Scientist: The target is the SipL SPOCS domain-containing protein from Kurthia zopfii, possibly just one domain of it: MKVERSSLEIPAHIHTNIELEKEMHIPIGKILKAVTCTFNSEILLIIVPLDKIISLSKCEKLDGDFEIIGDFEVIEEIFNSTSTTKIYLDRSLFFQPEYYVLDWHVRMVRLVLLEEIIQSINFNAWVDFTE

The starting design is a 94-residue minibinder: MSSEEAKKAEELKEKAKKLIKELKKQGITDANELREKLEEFFEKLGLMSKDGTELSQALVIAVSYTNGKMSDDTMEYLLRELAKHIIKRKEAEQ

Computed backbone of the complex, before any changes:
């Protein structure tokens, strides 16, 4: 699964993304998040950089009922998942070669290449849903 | 964006559309073959970089597109924007 990436332990005194960026030099824009949405009552995950916001105007163009449920930073569960949940990658991800994946439960962070993301996440399509 | 940048952006858009048309006409379904065509596309534009970043991004496009997970419109957009990014980086190196 992980080939040659080092995982870093998050020091116990760090509790926020702001502290993480300041003390570990991990830019917020290089952190992955999953935005949970529904479309016609079906649950979707949209993977975007942490500093991006889902554009309601772009989503309103969809023919159906779209709703944003919430943002989640715990993304390790979607790697190599066999879940039938639909997962989409936002095209805003394309322009950086690598991202950080956080796991606050075990206080670890790891760096993942974009090419590993597209191979490890069973995603349905690239989408254009951020502003 | 300057008027010159807008003209370059429109030219890049048309070149990317032409490439996608040719790829569909040839029926390319192999990711490595597509990656090579994308690398040729950037090389002919004088945009290849020794640091290898464009190679990784070409692979991402090639795999996503051949697996049916990337639309023609998304591919056109990413090719054009990647080219614009490389141009700006090279101009900054002066």
């Amino acid at each position: 699964m992980k080939v040659e990436r080092s995982s870093l332990e998050i020091p116990a005194h760090i509790h926020t993304n702001i502290e993480l960026e300041k003390e570990m030099h991990i830019p917020i824009g290089k952190i992955l998040k999953a935005v949970t949405c529904t479309f016609n009552s079906e649950i979707l995950l949209i993977i975007v950089p942490l500093d991006k916001i889902i554009s309601l105007s772009k989503c309103e163009k969809l023919d159906g009922d779209f709703e944003i449920i919430g943002d989640f930073e715990v993304i390790e569960e979607i790697f190599n998942s066999t879940s039938t949940t639909k997962i989409y990658l936002d095209r805003s991800l394309f322009f950086q070669p690598e991202y950080y994946v956080l796991d606050w439960h075990v206080r670890m962070v790891r760096l993942v290449l974009l090419e590993e993301i597209i191979q490890s996440i069973n995603f349905n399509a690239w989408v254009d849903f951020t502003e | 964006m300057s008027s010159e940048e807008a003209k370059k952006a429109e030219e890049l858009k048309e070149k990317a559309k032409k490439l996608i048309k040719e790829l569909k006409k040839q029926g390319i379904t192999d990711a490595n073959e597509l990656r090579e065509k994308l690398e040729e596309f950037f090389e002919k534009l004088g945009l290849m970089s020794k640091d290898g970043t464009e190679l990784s991004q070409a692979l991402v496009i090639a795999v996503s597109y051949t697996n049916g997970k990337m639309s023609d419109d998304t591919m056109e957009y990413l090719l054009r924007e990647l080219a614009k990014h490389i141009i700006k980086r090279k101009e900054a190196e002066q």

Where do they meet?

Colleague: The binder's third and fourth helices and the loop between them cover a largely hydrophobic site: the target's helical Phe94, Phe95, Leu114 and Ile118, plus Trp126 on a strand. The target's charged Arg91 and Glu115 lie there too. These structures and binding effects, however believable, are computed and not measured.

Scientist: The first round mutates the binder's Met70 to Phe, Glu81 to Asp and Leu82 to Pro. What happens?

Colleague: It is far less likely to bind, by the model, with no reliable placement. Met70, in the loop, lay against the target's Trp126, while Glu81 and Leu82 touched its Phe95 and Phe94 respectively. Proline could disrupt the fourth helix, though it isn't tested alone.

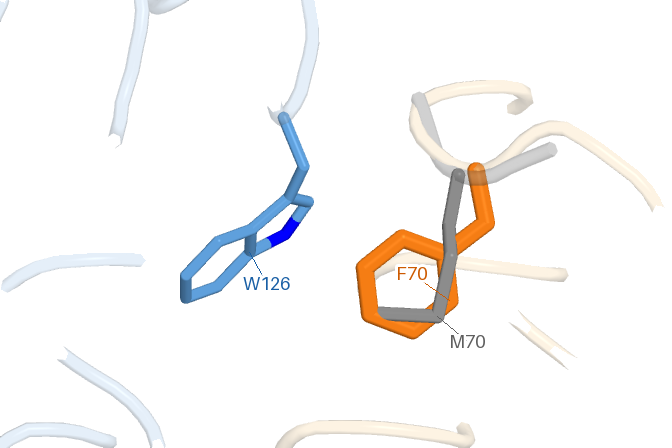
Met70 to Phe beside the target's Trp126, with the old side chain gray, the new one orange and target residues blue. Only one of the repeated predictions is pictured each time, with dashes for its possible hydrogen bonds; the discussion ignores those that don't recur across predictions.

Scientist: What about Gln57 to Arg and Leu59 to Ile?

Colleague: The prediction is about level. In the third helix, Arg57 preserves glutamine's packing and hydrogen bond to the target's Phe94 backbone, and also reaches its Pro97. Ile59 meets the target's Glu115 as leucine did. The starting design remains the working design.

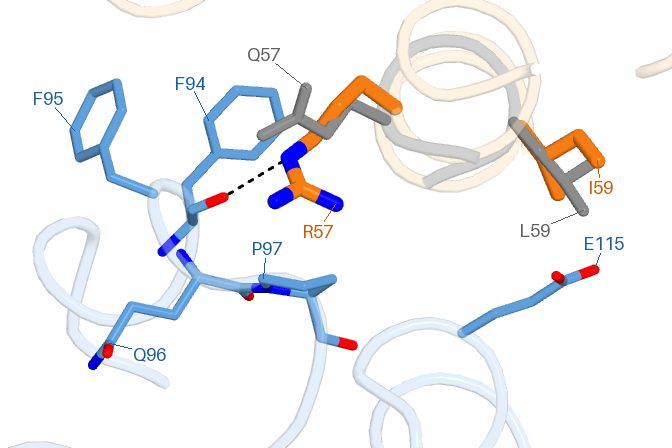
Gln57 to Arg and Leu59 to Ile, with the target's Phe94, Pro97 and Glu115.

Scientist: Next, Leu34 to Asn and Leu59 to Phe?

Colleague: That comes out ahead in the prediction and becomes the working design. Position 34, in the second helix, has no steady target contact either way, and Phe59 still rests on the target's Glu115. That glutamate gains a salt bridge from the binder's Arg35 and packing from Ser56, while Val60 leaves the target's Phe94. Better engagement of the glutamate may explain the gain, but neither mutation can be credited alone.

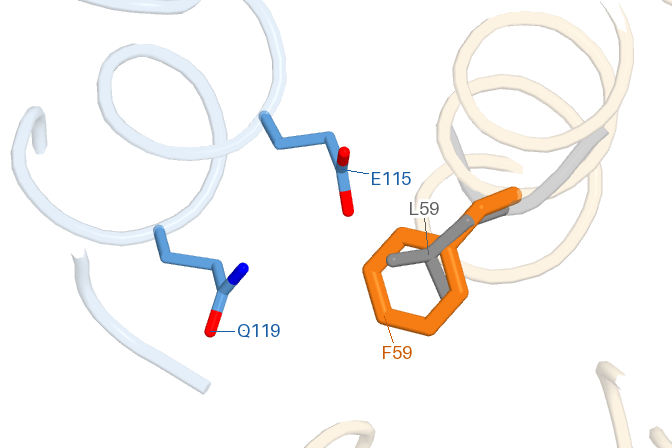
Leu59 to Phe, with the target's Glu115 and Gln119.

Scientist: Then Ser56 to Arg and Leu78 to Arg?

Colleague: The pair is predicted to destabilize the complex greatly, leaving no dependable pose. Ser56, in the third helix, hydrogen-bonded to the target's Glu115; Leu78, in the fourth, covered its Phe94 and Phe95. Burying a charge against those rings could be costly.

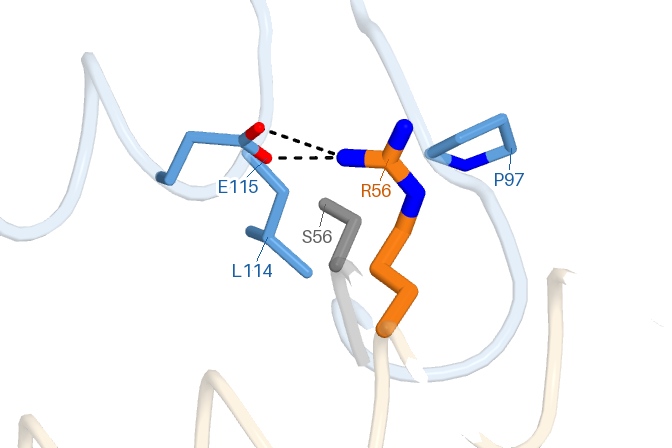
Ser56 to Arg, with the target's Pro97, Leu114 and Glu115.

Scientist: How about Ala31 to Lys, Val63 to Leu and Leu78 to Gln?

Colleague: Predicted binding hardly moves, so none is kept. Position 31, in the second helix, still grazes the target's Gln119, and 63, in the third, still meets its Ile118. Gln78 holds the target's Phe94 but releases Phe95. The binder's Phe59 gains the target's Gln119, perhaps offsetting that and the packing lost by Ser56 and Ser64.

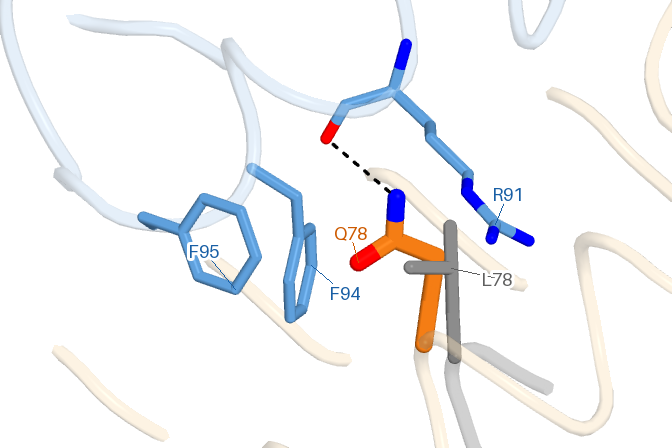
Leu78 to Gln, with the target's Arg91, Phe94 and Phe95.

Scientist: And Phe59 to Lys, Ile61 to Leu and Ser64 to Val?

Colleague: This falls far behind in the prediction, without a trustworthy arrangement. All sit in the third helix, where they contacted the target's Glu115, Phe94 and Trp126 respectively. Valine lacks the hydroxyl that let Ser64 hydrogen-bond to that tryptophan, one possible cause.

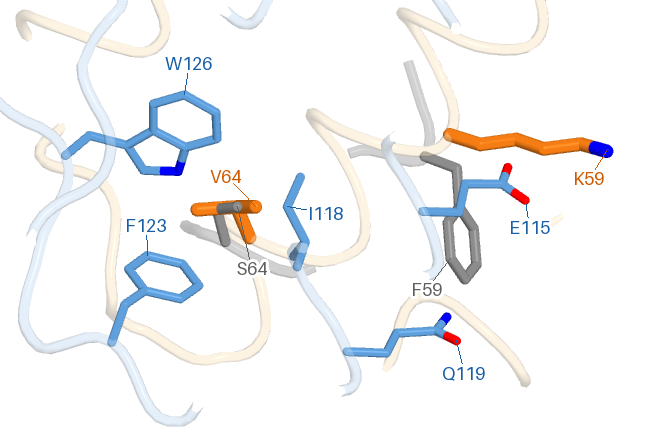
Ser64 to Val and Phe59 to Lys, with the target's Glu115, Ile118 and Trp126.

Scientist: What follows from Arg35 to Ile, Ile61 to Tyr and Glu81 to Leu?

Colleague: By the model, binding is much less likely, and the binder's position is uncertain. Isoleucine cannot replace Arg35's salt bridge to the target's Glu115, and tyrosine may be too bulky where Ile61 met its Phe94. Glu81's contact with the target's Phe95 is also at stake.

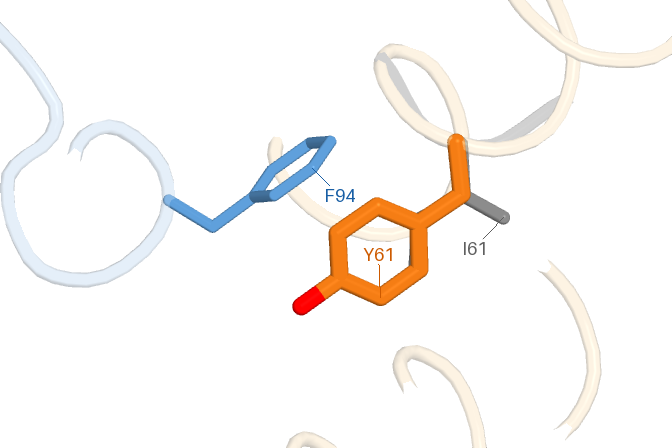
Ile61 to Tyr beside the target's Phe94.

Scientist: Suppose we take Arg35 to His, Ser56 to His and Phe59 to Ser?

Colleague: It roughly ties in the prediction and isn't adopted. His35 and Ser59 lose the target's Glu115, and His56 touches it without serine's hydrogen bond. The binder seems to compensate by shifting: Val60 trades the target's Leu114, Glu115 and Ile118 for Phe94, while Gln57 reaches its Phe95 and Thr74 its Arg91.

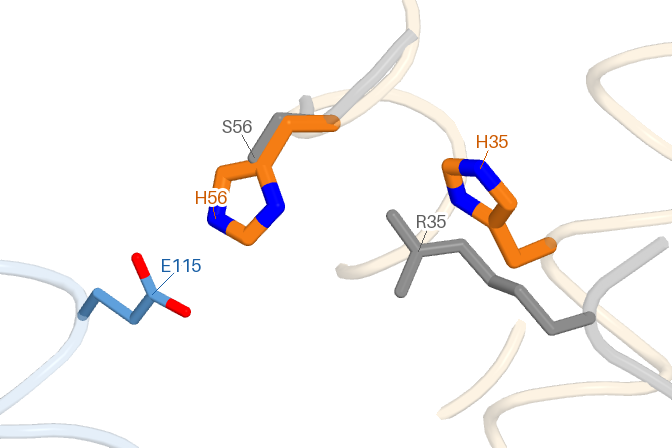
Ser56 to His and Arg35 to His near the target's Glu115, with the old binder laid onto the new pose.

Scientist: Now Ser56 to Asn, Phe59 to Tyr and Leu78 to Ile?

Colleague: These are predicted to destabilize the complex substantially. Tyr59 stays on the target's Glu115, but Asn56 only brushes it, losing the hydrogen bond. Ile78, branched closer to the backbone, keeps the target's Phe94 but misses Phe95. The binder's Lys69 also leaves the target's Asn124. These losses may add up, despite Val60 regaining the target's Phe94.

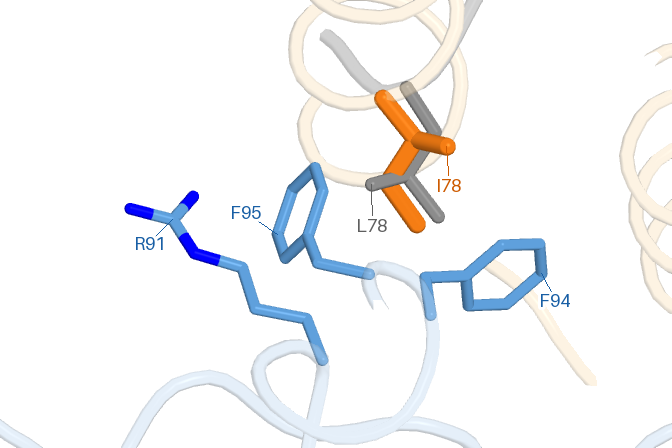
Leu78 to Ile, with the target's Arg91, Phe94 and Phe95.

Scientist: What do Ile61 to Thr and Thr74 to Leu do?

Colleague: They leave it far behind in the prediction, with no settled pose. Threonine offers the target's Phe94 less hydrophobic surface than Ile61 did. Thr74, in the fourth helix, only skimmed the target's Trp126, and leucine might not fit there.

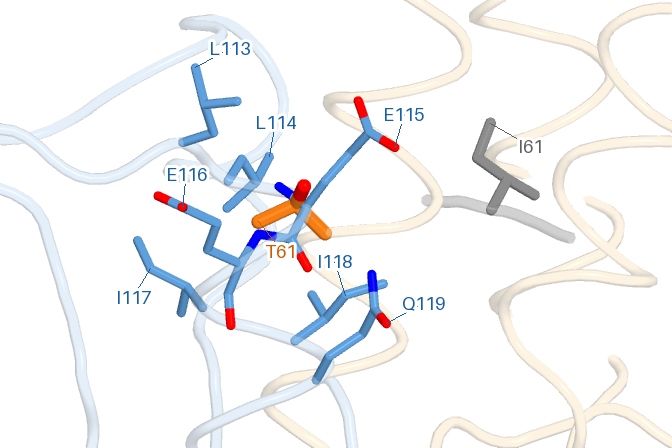
Ile61 to Thr, laid onto the earlier design's pose, with the target's Leu113 through Gln119.

Scientist: Then Thr53 to Phe, Met70 to Lys and Leu78 to Val?

Colleague: Binding becomes far less likely by the model, which cannot place it convincingly. Thr53, in the third helix, scarcely touched the target's Pro97. Lysine brings charge where Met70 met the target's Trp126, and valine shortens the side chain spanning its Phe94 and Phe95. Either could weaken the hydrophobic packing.

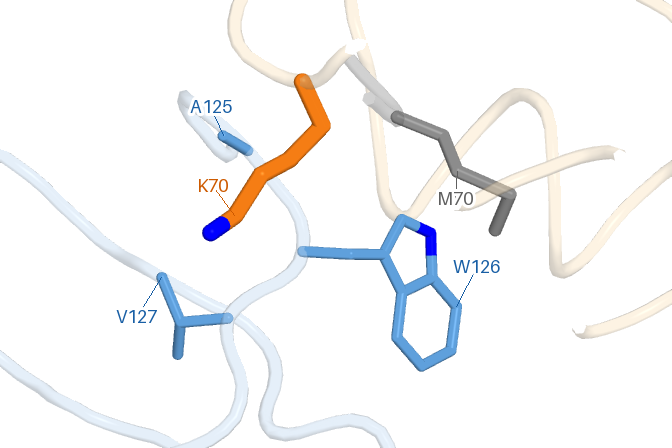
Met70 to Lys, laid onto the earlier design's pose, with the target's Ala125, Trp126 and Val127.

Scientist: How do Ser56 to Tyr and Gln57 to Phe fare?

Colleague: They come out far behind in the prediction. Tyr56 hydrogen-bonds to the backbone of the target's Glu115, and Phe57 adds its Phe95 to Phe94. Other contacts form on that side, but the binder's Phe59 and Val60 leave the target's Glu115, and Val60 leaves its Leu114. The rings may displace the helix, though the contacts don't fully explain so large a drop.

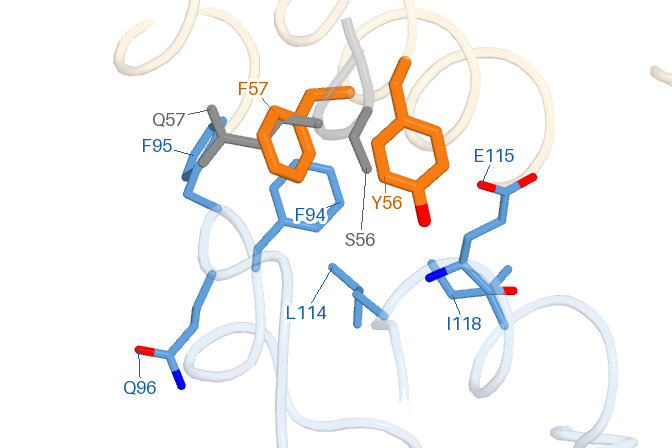
Gln57 to Phe and Ser56 to Tyr, with the target's Phe94, Phe95, Leu114 and Glu115.

Scientist: And Ala31 to Leu with Met70 to Lys?

Colleague: A large destabilization is predicted, with no credible pose. Ala31 hardly reached the target's Gln119, whereas Met70 lay on its Trp126. Every variant replacing that methionine has fared badly, suggesting its flexible, uncharged chain suits the tryptophan, though other mutations always accompany the swap.

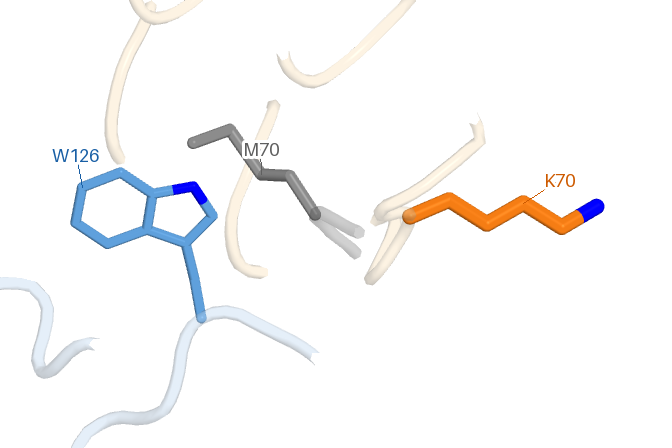
Met70 to Lys beside the target's Trp126.

Scientist: What about Arg35 to Phe, Phe59 to Val and Glu81 to Arg?

Colleague: It is less likely to bind, by the model. Phe35 gives up the salt bridge to the target's Glu115, and the smaller Val59 barely reaches that residue. Arg81 keeps the target's Phe95 despite the reversed charge, so the losses around the glutamate look the likelier cause.

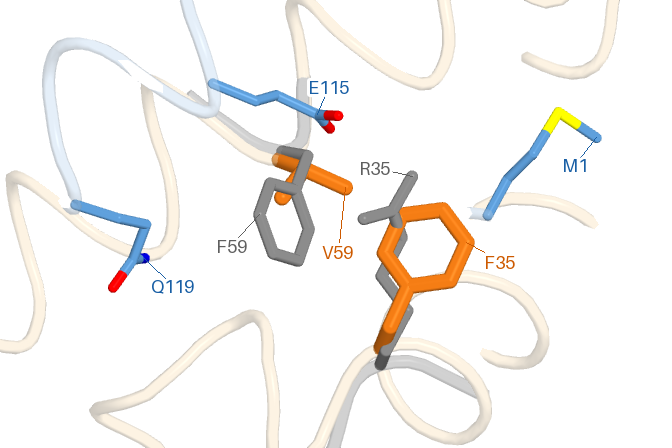
Arg35 to Phe and Phe59 to Val, with the target's Met1, Glu115 and Gln119.

Scientist: Next, Arg35 to Thr and Leu78 to Gln?

Colleague: That comes out behind in the prediction. Thr35 loses the salt bridge to the target's Glu115, and Gln78 again lets go of its Phe95. The binder's Phe59 gains the target's Ile118 and Gln119, apparently not enough. Each loss was tolerated earlier in different company, so context seems to matter.

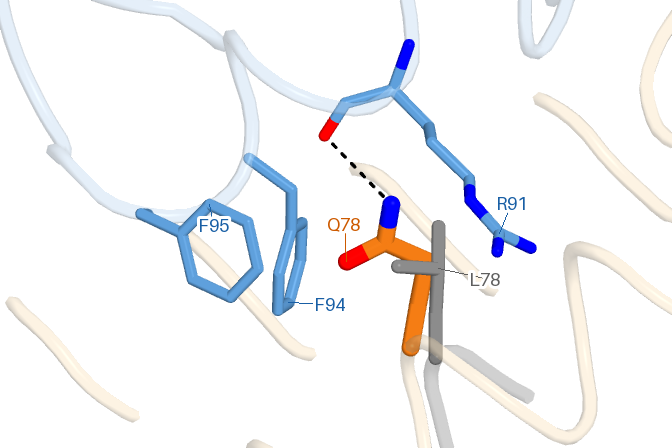
Leu78 to Gln, with the target's Arg91, Phe94 and Phe95.

Scientist: How about Ala31 to Pro, Ser56 to Arg and Thr74 to Asp?

Colleague: These are predicted to stabilize the complex, and this becomes the working design. Arg56 takes over from Arg35 in salt-bridging the target's Glu115. Asp74, where threonine made little contact, packs against and salt-bridges the target's Arg91, which the binder's Leu78 now touches too. Pro31 and Phe59 settle against the target's Gln119. Complementing both charges plausibly helps, though no mutation is isolated. It also points to Arg78 as the likelier problem when Arg56 first appeared.

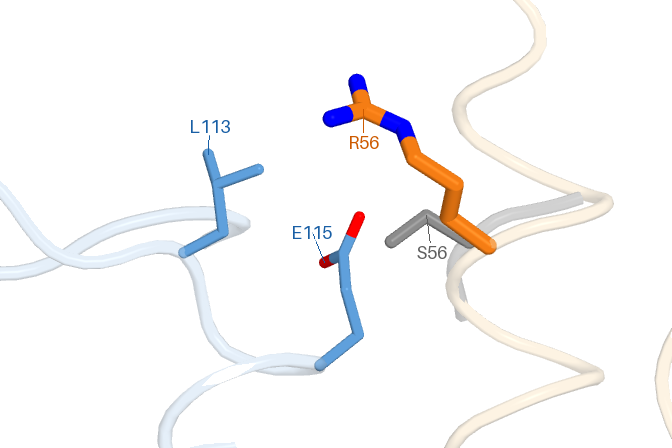
Ser56 to Arg, with the target's Leu113 and Glu115.

Scientist: Then Val63 to Leu and Asp74 to Glu?

Colleague: By the model, this is less likely to bind. The longer Glu74 keeps the salt bridge to the target's Arg91 but loses the packing. Leu63 adds the target's Gln119 to Ile118, while Phe59 loses that glutamine and Ser64 its packing on the target's Trp126. The bridge to the target's Glu115 reverts from Arg56 to Arg35. The extra length may disturb the fit.

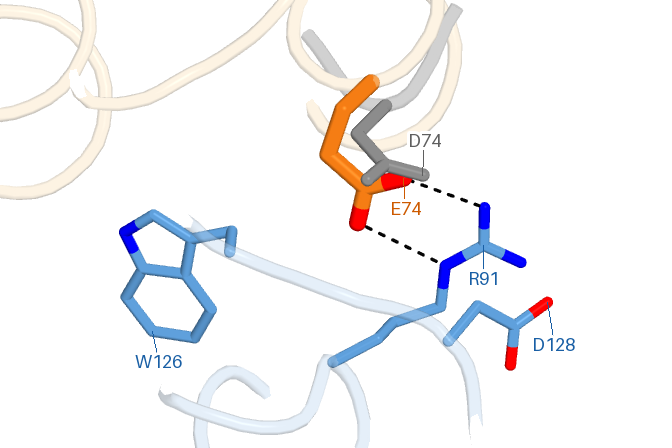
Asp74 to Glu, with the target's Arg91, Trp126 and Asp128.

Scientist: And Asp74 to Ser with Tyr77 to Lys?

Colleague: They are predicted to destabilize the complex severely. Neither fourth-helix position keeps a steady target contact: serine drops the salt bridge to the target's Arg91, and lysine loses tyrosine's packing on its Arg91 and Phe95. The binder's Leu78 leaves that arginine too. Lysine's positive charge may repel it.

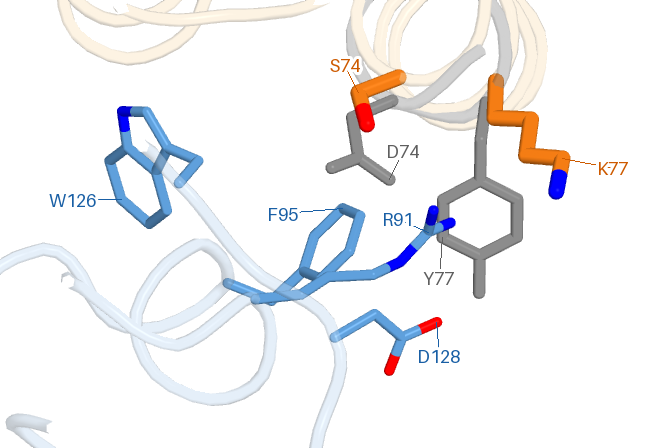
Asp74 to Ser and Tyr77 to Lys, with the target's Arg91, Phe95, Trp126 and Asp128.

Scientist: Which design is best overall?

Colleague: The one carrying Ala31 to Pro, Leu34 to Asn, Ser56 to Arg, Leu59 to Phe and Thr74 to Asp. It comes out far ahead of the start in the prediction, with a confidently modelled interface: MSSEEAKKAEELKEKAKKLIKELKKQGITDPNENREKLEEFFEKLGLMSKDGTELRQAFVIAVSYTNGKMSDDDMEYLLRELAKHIIKRKEAEQ

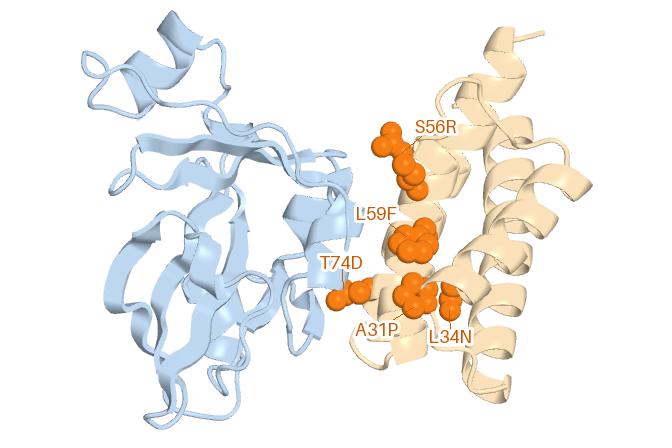
The whole final complex, target pale blue and binder pale orange, with side chains that differ from the start as orange spheres.

Scientist: So what does this target want from a binder?

Colleague: The predictions favor hydrophobic packing supported by matched charges. The binder's Ile61, Tyr77 and Leu78 cover the target's Phe94 and Phe95, while Val60 and Val63 supply compact side chains against its Ile118. The target's Trp126 takes flexible Met70, a hydrogen bond from small Ser64 and backbone pairing from Lys69.

For the charges, they favor arginine at binder position 56 facing the target's Glu115, with Phe59 alongside, and a short acid at 74 facing its Arg91. They disfavor positive charges at 70, 77 or 78, replacing Ile61, proline within the fourth helix, and aromatic rings at 56 and 57 together. Since the mutations come in groups, these preferences remain inferences.